Nanobody substitutions at a mixed nonpolar and charged surface of ArsD

The site on ArsD, the arsenical resistance operon transcriptional repressor from Pseudomonadota, posed a problem of mixed chemistry. Leucine, valine and isoleucine side chains from helices and a strand lay among glutamates, lysines and asparagines. A binder had to cover nonpolar surface without depriving the neighbouring polar groups of partners. The binder here was a nanobody of 115 residues. All structures were computed rather than measured, and each effect came from comparing modelled interfaces.

Target sequence: MKKIEIFDPALCCSTGVCGATPDDELVRMAGIVESLKKKGYPVTRYNLGQEPAKFAENTLVKNLLEAEGSSALPIVIIDEVIAFSKSYPQEKDLLALL

Starting nanobody: QVQLQESGGGLVQPGGSLRLSCAASGSTSRIAQVGWYRQPPGKQREWVATIYIIPGERYADSVKGRFAISRDNAKNTVYLQMNDLKPEDTAVYYCNAATRRSDSWGQGTQVTVSS

A model of the two together, with the target as the first chain:
Amino acid sequence: MKKIEIFDPALCCSTGVCGATPDDELVRMAGIVESLKKKGYPVTRYNLGQEPAKFAENTLVKNLLEAEGSSALPIVIIDEVIAFSKSYPQEKDLLALL
Amino acid sequence: QVQLQESGGGLVQPGGSLRLSCAASGSTSRIAQVGWYRQPPGKQREWVATIYIIPGERYADSVKGRFAISRDNAKNTVYLQMNDLKPEDTAVYYCNAATRRSDSWGQGTQVTVSS
Repeated sequence: MKKIEIFDPALCCSTGVCGATPDDELVRMAGIVESLKKKGYPVTRYNLGQEPAKFAENTLVKNLLEAEGSSALPIVIIDEVIAFSKSYPQEKDLLALL
Repeated sequence: QVQLQESGGGLVQPGGSLRLSCAASGSTSRIAQVGWYRQPPGKQREWVATIYIIPGERYADSVKGRFAISRDNAKNTVYLQMNDLKPEDTAVYYCNAATRRSDSWGQGTQVTVSS
């Protein structure tokens, strides 16, 4: 099964600094992640506010953040390549790459 | 171990075009993205464009609409088509090939835009 890594921005709803619909996208993406896990895909999520070292350890993520800043987040990596950035993908688009 | 060789630089008049090539050799199967960077005279290196192994290109704002990045997987080569060149595009252009764990840089190719 292809490995999926999701690099989430530091923004969260508890701080009140999130954008207009950050909770809606987080809920939607959580549903996608749960569906993928039920299908047997290994899925890991990292939060920039909690796990900044994980963002530096991945050269692809580090390079994209250096180029575009935090606006590159969220980043979705599938089998060690960047598949999506700037926004969370729709489930169908993510499944098409699996 | 990945080795990169840039080519295609040169002298061009404003408004002209050049196509840069970045040929990769060695252990290329893990390369996940290739980017172009440039270092103008007396300035820090800056990002220009990146192409990912899953379809997608990103461009710095200063080059959007003028530059196009593409790849030929059979040749392990990434191209940067540079159109409508301006004096501020004068720089040494470097390619960077990245895996999840590391990246490699080429030696650079000089692009000079001058009347």

Residues were numbered sequentially along each chain, without an antibody numbering scheme. In the starting model, the binder's CDR1 lay against target Leu60 and Val81, while CDR2 covered the strand from Val81 to Ser85 and reached Leu97. CDR3 ran alongside target Thr59, with binder Arg100 extending to target Glu5. Framework Trp47 rested on the target helix at Ala67 and Glu68. Each variant carried one substitution and was compared with the working design, meaning the best design up to that point.

Q33E, in CDR1, was predicted to strengthen binding. Binder Gln33 had rested against target Leu60, and the glutamate kept that contact while adding a hydrogen bond to target Asn63. The two side chains have nearly the same shape, but a carboxylate is a stronger hydrogen bond acceptor, which may have suited the asparagine amide. The gain came even though binder Asp103 lost its own bond to Asn63 and binder Ile54 lost touch with target Leu97. This variant became the working design.

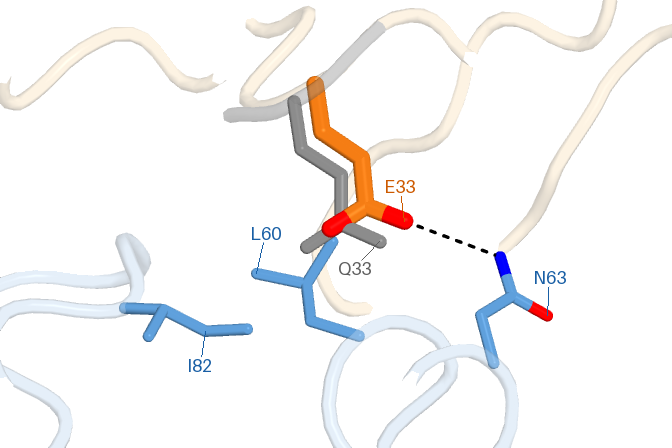
Q33E beside target Leu60, Asn63 and Ile82, with the old side chain in gray, the new one in orange and target residues in blue. The close-ups each come from a single predicted structure, whose polar contacts are dashed; the text goes by what most predictions agree on, which may be fewer bonds.

With D103E, in CDR3, computed binding went up. Binder Asp103 had touched target Thr59, and Glu103 did so too while forming a salt bridge with Lys62 on the same helix. The charge was unchanged, so the likely advantage was reach: an extra methylene could bring the carboxylate within range of the lysine. The substitution was carried forward.

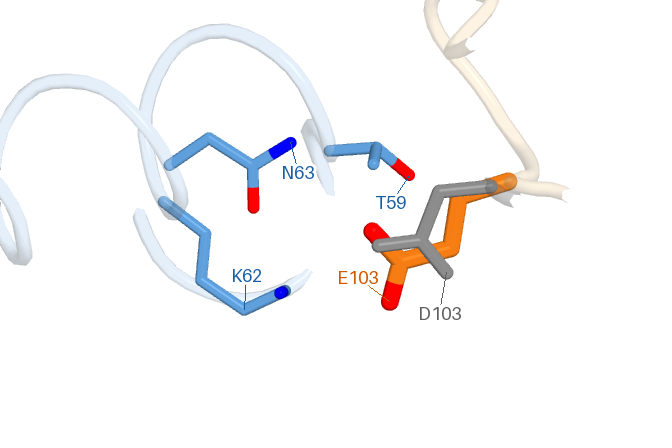
D103E with target Thr59, Lys62 and Asn63.

T99S, also in CDR3, was predicted to weaken binding. Both threonine and serine only grazed target Thr59 and Leu60, so the contacts did not explain the loss. Serine retains the hydroxyl but lacks the methyl group, and the branched threonine may have helped to hold the loop in shape. Thr99 was retained.

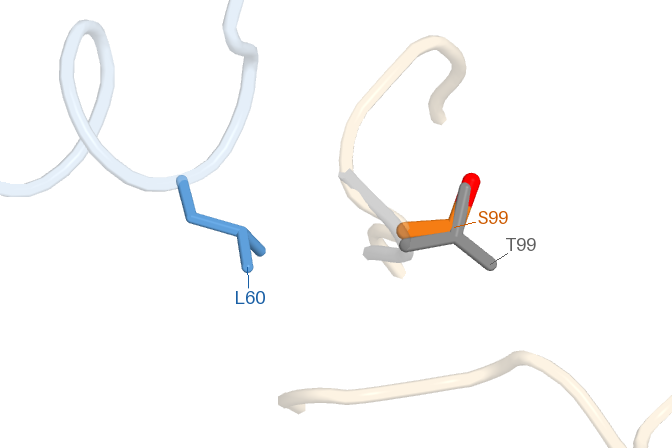
T99S near target Leu60.

R100W, at the next CDR3 position, was predicted to be strongly deleterious. Binder Arg100 had formed a salt bridge with target Glu5, lain against Asn58 and Glu80, and hydrogen bonded through its backbone to Thr59. The tryptophan variant could not be placed reliably on the target, leaving no new contacts to interpret. A rigid, neutral indole presumably could not replace a flexible cation at this acidic spot, and the working design kept its arginine.

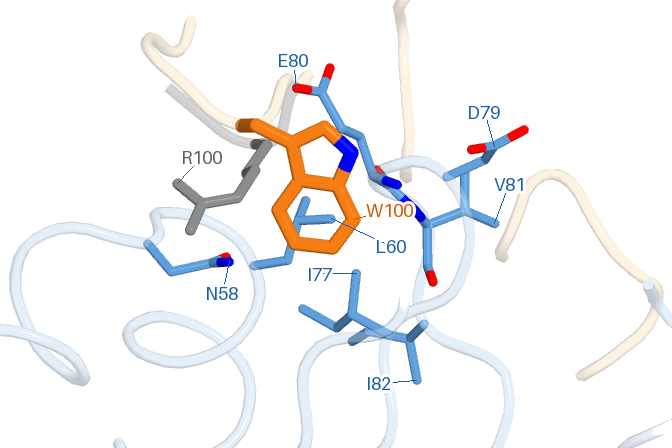
R100W laid onto the earlier design's pose, with target residues including Asn58, Leu60, Asp79 and Glu80.

R58Q, in CDR2, sent computed binding sharply down. Binder Arg58 had touched target Leu64, paired with Glu68 in a salt bridge and hydrogen bonded to Ser85, although it also sat near the like charge of Lys86. With glutamine, the model found no trustworthy arrangement of the complex. The shorter, neutral side chain would have removed any repulsion from the lysine, but the arginine's reach and its pairing with Glu68 apparently mattered much more. The variant was set aside.

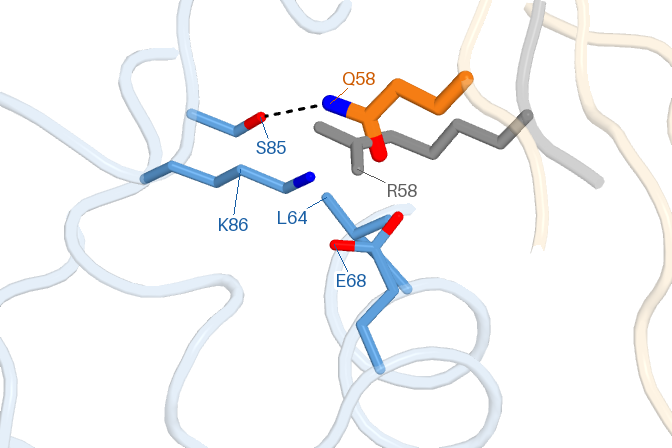
R58Q with target Leu64, Glu68, Ser85 and Lys86.

The CDR2 substitution Y52F was predicted to be beneficial. Either ring lay against target Ile82, and the tyrosine hydroxyl had shown no hydrogen bond to the target. Removing it may have spared the cost of burying an unpaired polar group beside a hydrophobic residue. Contacts shifted nearby as well: binder Trp47 gained target Glu68, and binder Arg58 left Leu64 and touched Lys86. The bond between binder Glu33 and target Asn63 disappeared, which suggested that a favorable interface did not depend on it. Phe52 joined the working design.

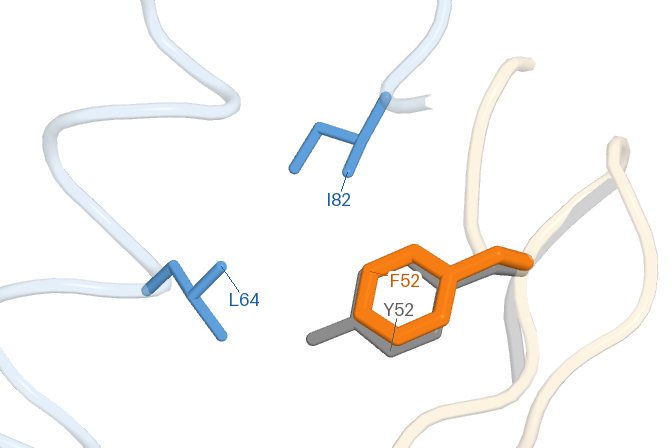
Y52F with target Leu64 and Ile82.

Computed binding rose with P55I, further along CDR2. Binder Pro55 had made no lasting contact with the target, whereas isoleucine settled against Ile82 and Ala83, and binder Arg58 came into closer contact with target Glu68. The branched hydrocarbon probably extended the nonpolar cover over the strand, although release of proline's backbone constraint could also have contributed. The working design now held Glu33, Phe52, Ile55 and Glu103.

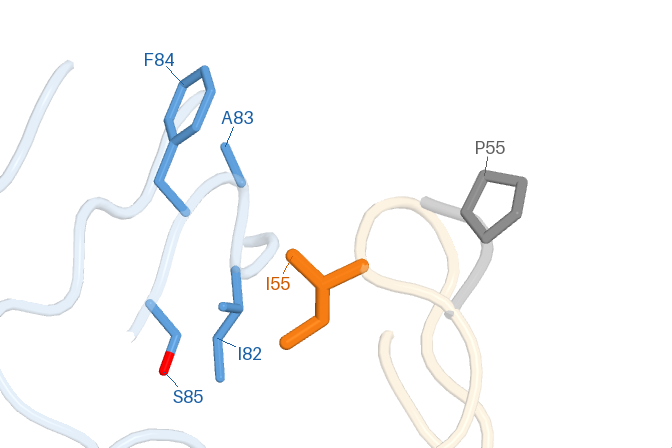
P55I with the old binder laid onto the new pose, beside target Ile82, Ala83, Phe84 and Ser85.

T99S was tried again in this background and was predicted to weaken binding greatly. As before, either side chain made only glancing contact with target Thr59 and Leu60. This time binder Arg101 lost its backbone hydrogen bond to Thr59, and binder Ile54 lost a contact with target Leu97 that it had since regained. The lost hydrogen bond fitted the idea that threonine supported the conformation of CDR3, though it did not prove it. Thr99 stayed.

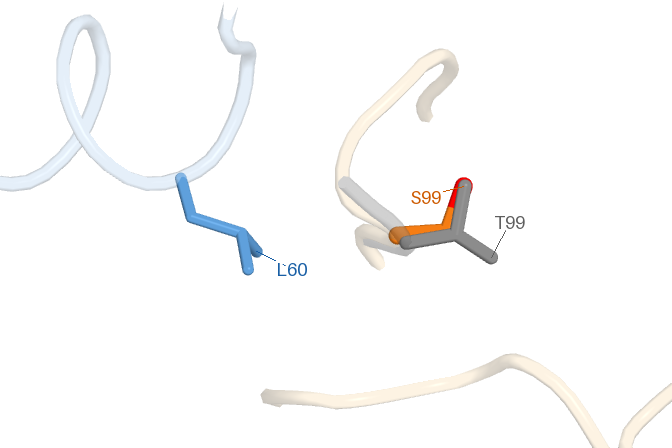
T99S in the later background, near target Leu60.

R101S, in CDR3, left computed binding essentially unchanged. Binder Arg101 had made a backbone hydrogen bond to target Thr59 and a salt bridge with Glu80, while serine merely brushed Thr59. That these interactions could go without a clear penalty suggested that they contributed little on balance, perhaps because water competed well for the ion pair. With no improvement, the substitution was not adopted.

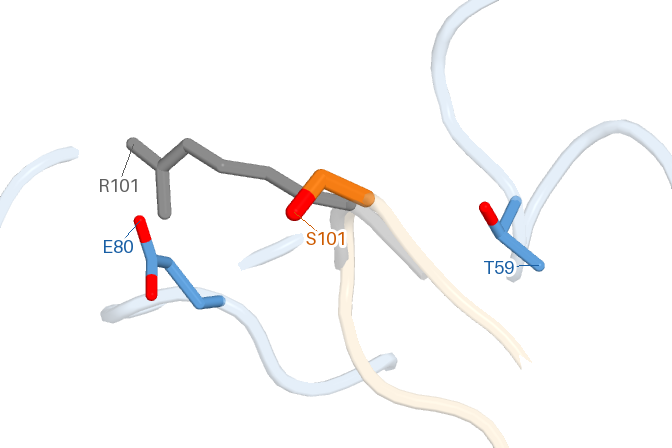
R101S with target Thr59 and Glu80.

For E33L, in CDR1, the prediction was a large drop in binding. Binder Glu33 had been touching target Leu60, and leucine touched both Leu60 and Asn63. Elsewhere, binder Tyr37 gained a hydrogen bond to Asn63 and Phe52 reached target Leu64, but binder Trp47, Ile54 and Arg58 lost contacts with target Glu68, Leu97 and Lys86, respectively. Glutamate had now fared better than both glutamine and leucine. A plausible reading was that this position beside Asn63 preferred a carboxylate, and that a branched hydrocarbon disturbed the seating of the binder. Glu33 was kept.

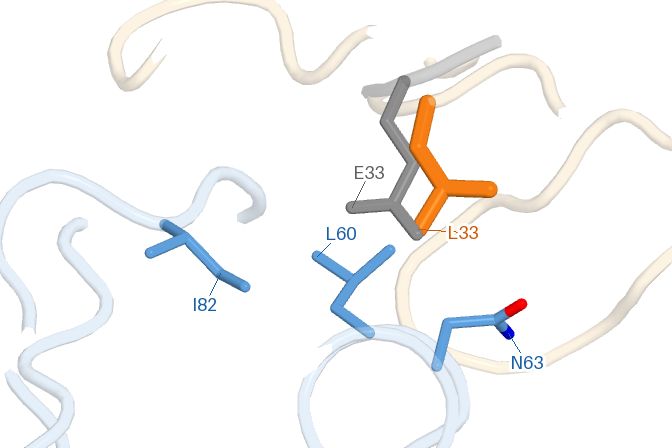
E33L with target Leu60, Asn63 and Ile82.

I53T, in CDR2, was predicted to be neutral. Threonine maintained the contact that binder Ile53 had made with target Val81. Both residues branch at the beta carbon, and the smaller, more polar one seemed sufficient for this limited contact. The working design was unchanged.

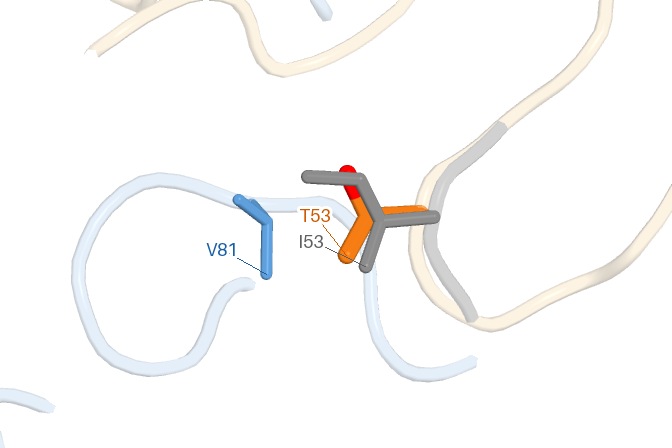
I53T beside target Val81.

At the same position, I53F lowered computed binding. Unlike isoleucine, phenylalanine made no persistent contact with Val81 or any other target residue. Binder Glu33 recovered its bond to target Asn63 and Phe52 gained Leu64, while binder Trp47, Ile54 and Arg58 lost the same contacts as in the E33L variant. The ring was probably too bulky or rigid to sit against the valine, and it was not carried forward.

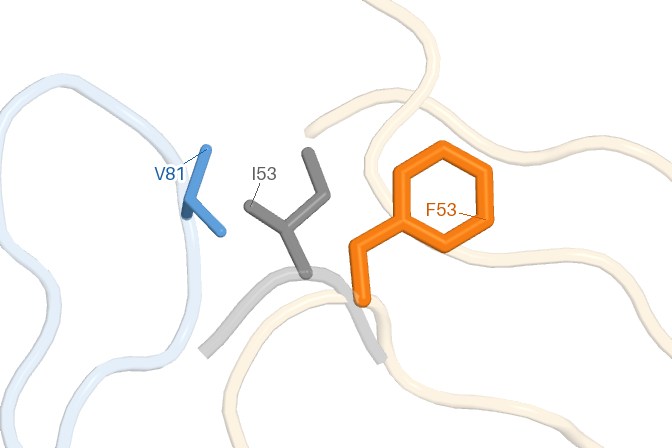
I53F beside target Val81.

I54L, at the neighbouring CDR2 position, had no clear effect on predicted binding. Binder Ile54 had touched target Val81, Ala83 and Leu97, and its isomer kept Val81 and Ala83 only. Covering the strand thus appeared to matter more than reaching Leu97, so loss of that contact alone was unlikely to explain the earlier declines. Ile54 remained.

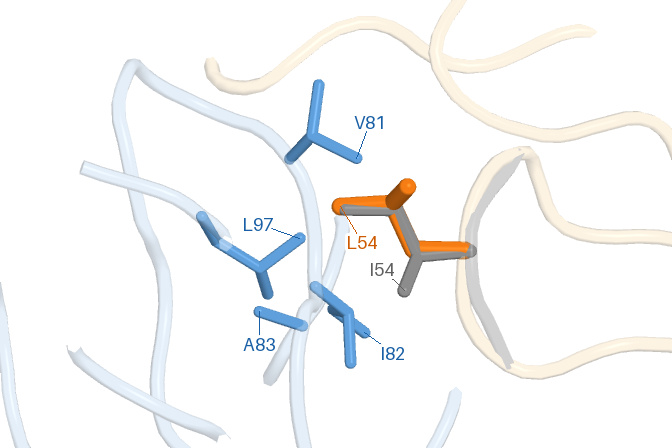
I54L with target Val81, Ile82, Ala83 and Leu97.

Computed binding also held level with I55L. Binder Ile55 had lain against target Ile82 and Ala83; leucine kept Ile82 and exchanged Ala83 for Phe84 and Ser85, while binder Arg58 loosened its packing against target Glu68. The strand seemed to accept either branching pattern, provided that a sizeable aliphatic group covered it. The working design retained isoleucine.

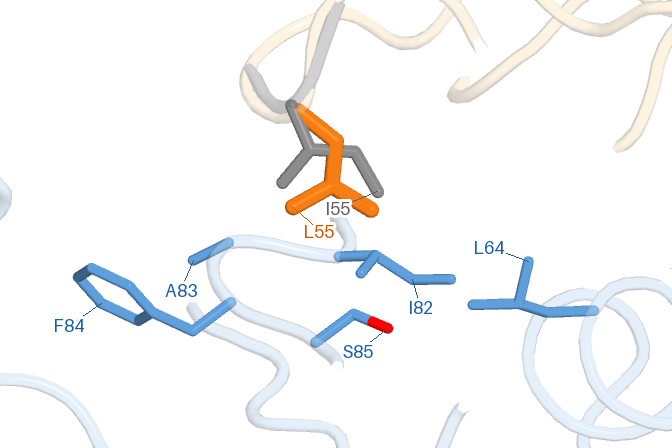
I55L with target Leu64, Ile82, Ala83, Phe84 and Ser85.

I53L was predicted neither to strengthen nor to weaken binding. Leucine touched target Val81 just as binder Ile53 had, so beta branching was evidently not required. Isoleucine, threonine and leucine all kept this contact and fared alike, which pointed to moderate size as the main requirement. The substitution was not taken up.

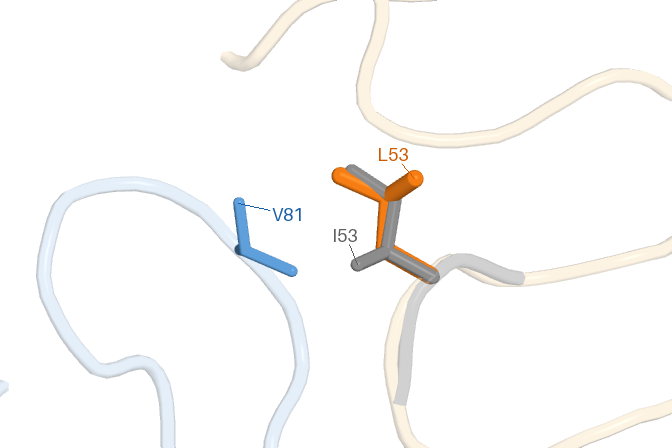
I53L beside target Val81.

R100Y, in CDR3, was predicted to weaken binding severely. The nanobody adopted a different pose, in which the contacts of binder position 100 with target Glu5, Asn58, Thr59 and Glu80 were gone. Tyr100 instead lay among target Pro9, Leu11, Leu26, Pro74 and Tyr88 and hydrogen bonded to Glu25. These contacts belonged to a much less favorable complex. Together with the tryptophan result, this suggested that arginine helped to fix the binder at the original site in a way that neither aromatic residue could. Arg100 was retained.

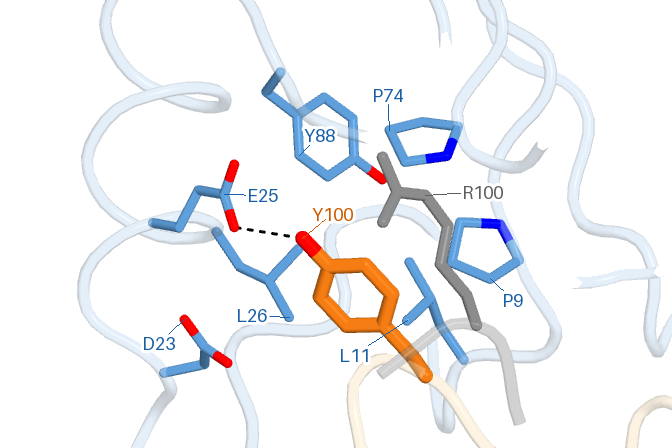
R100Y with the old binder laid onto the new pose, among target residues including Pro9, Leu11, Glu25, Leu26, Pro74 and Tyr88.

The best design overall combined Q33E, Y52F, P55I and D103E. It was predicted to bind far more strongly than the starting nanobody, and its interface was modelled with confidence. In that model, binder Arg30 also formed a salt bridge with target Glu80, and Glu103 hydrogen bonded to target Asn63 in addition to pairing with Lys62.

Final nanobody: QVQLQESGGGLVQPGGSLRLSCAASGSTSRIAEVGWYRQPPGKQREWVATIFIIIGERYADSVKGRFAISRDNAKNTVYLQMNDLKPEDTAVYYCNAATRRSESWGQGTQVTVSS

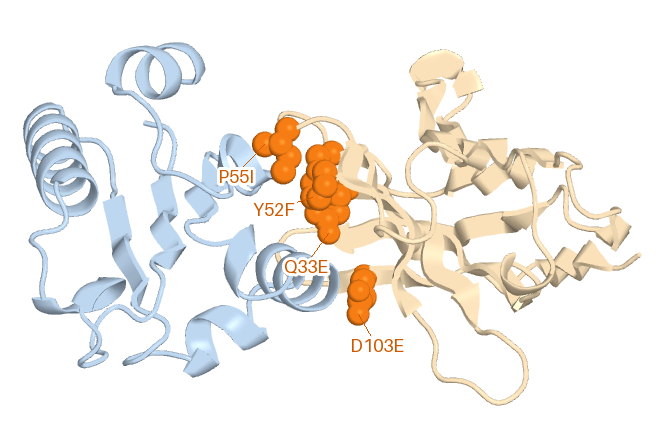
The whole final complex, with the target in pale blue, the binder in pale orange and side chains that differ from the start as orange spheres.

Taken together, the predictions favored nonpolar cover over the target strand from Val81 to Ala83, flanked by long charged side chains. On the binder, that meant phenylalanine at position 52, a moderately sized residue at 53, and isoleucine or leucine at 54 and 55. Arg58 facing target Glu68 and Arg100 facing target Glu5 appeared to carry much of the interface, whereas Arg101 could give way to serine. Glutamate was preferred at binder positions 33 and 103, facing the target helix that bears Leu60, Lys62 and Asn63. Threonine was favored at position 99, possibly for keeping the CDR3 backbone against target Thr59. The predictions argued against aromatic rings at 53 and 100, glutamine at 58, leucine at 33 and serine at 99, even where such a substitution brought new contacts.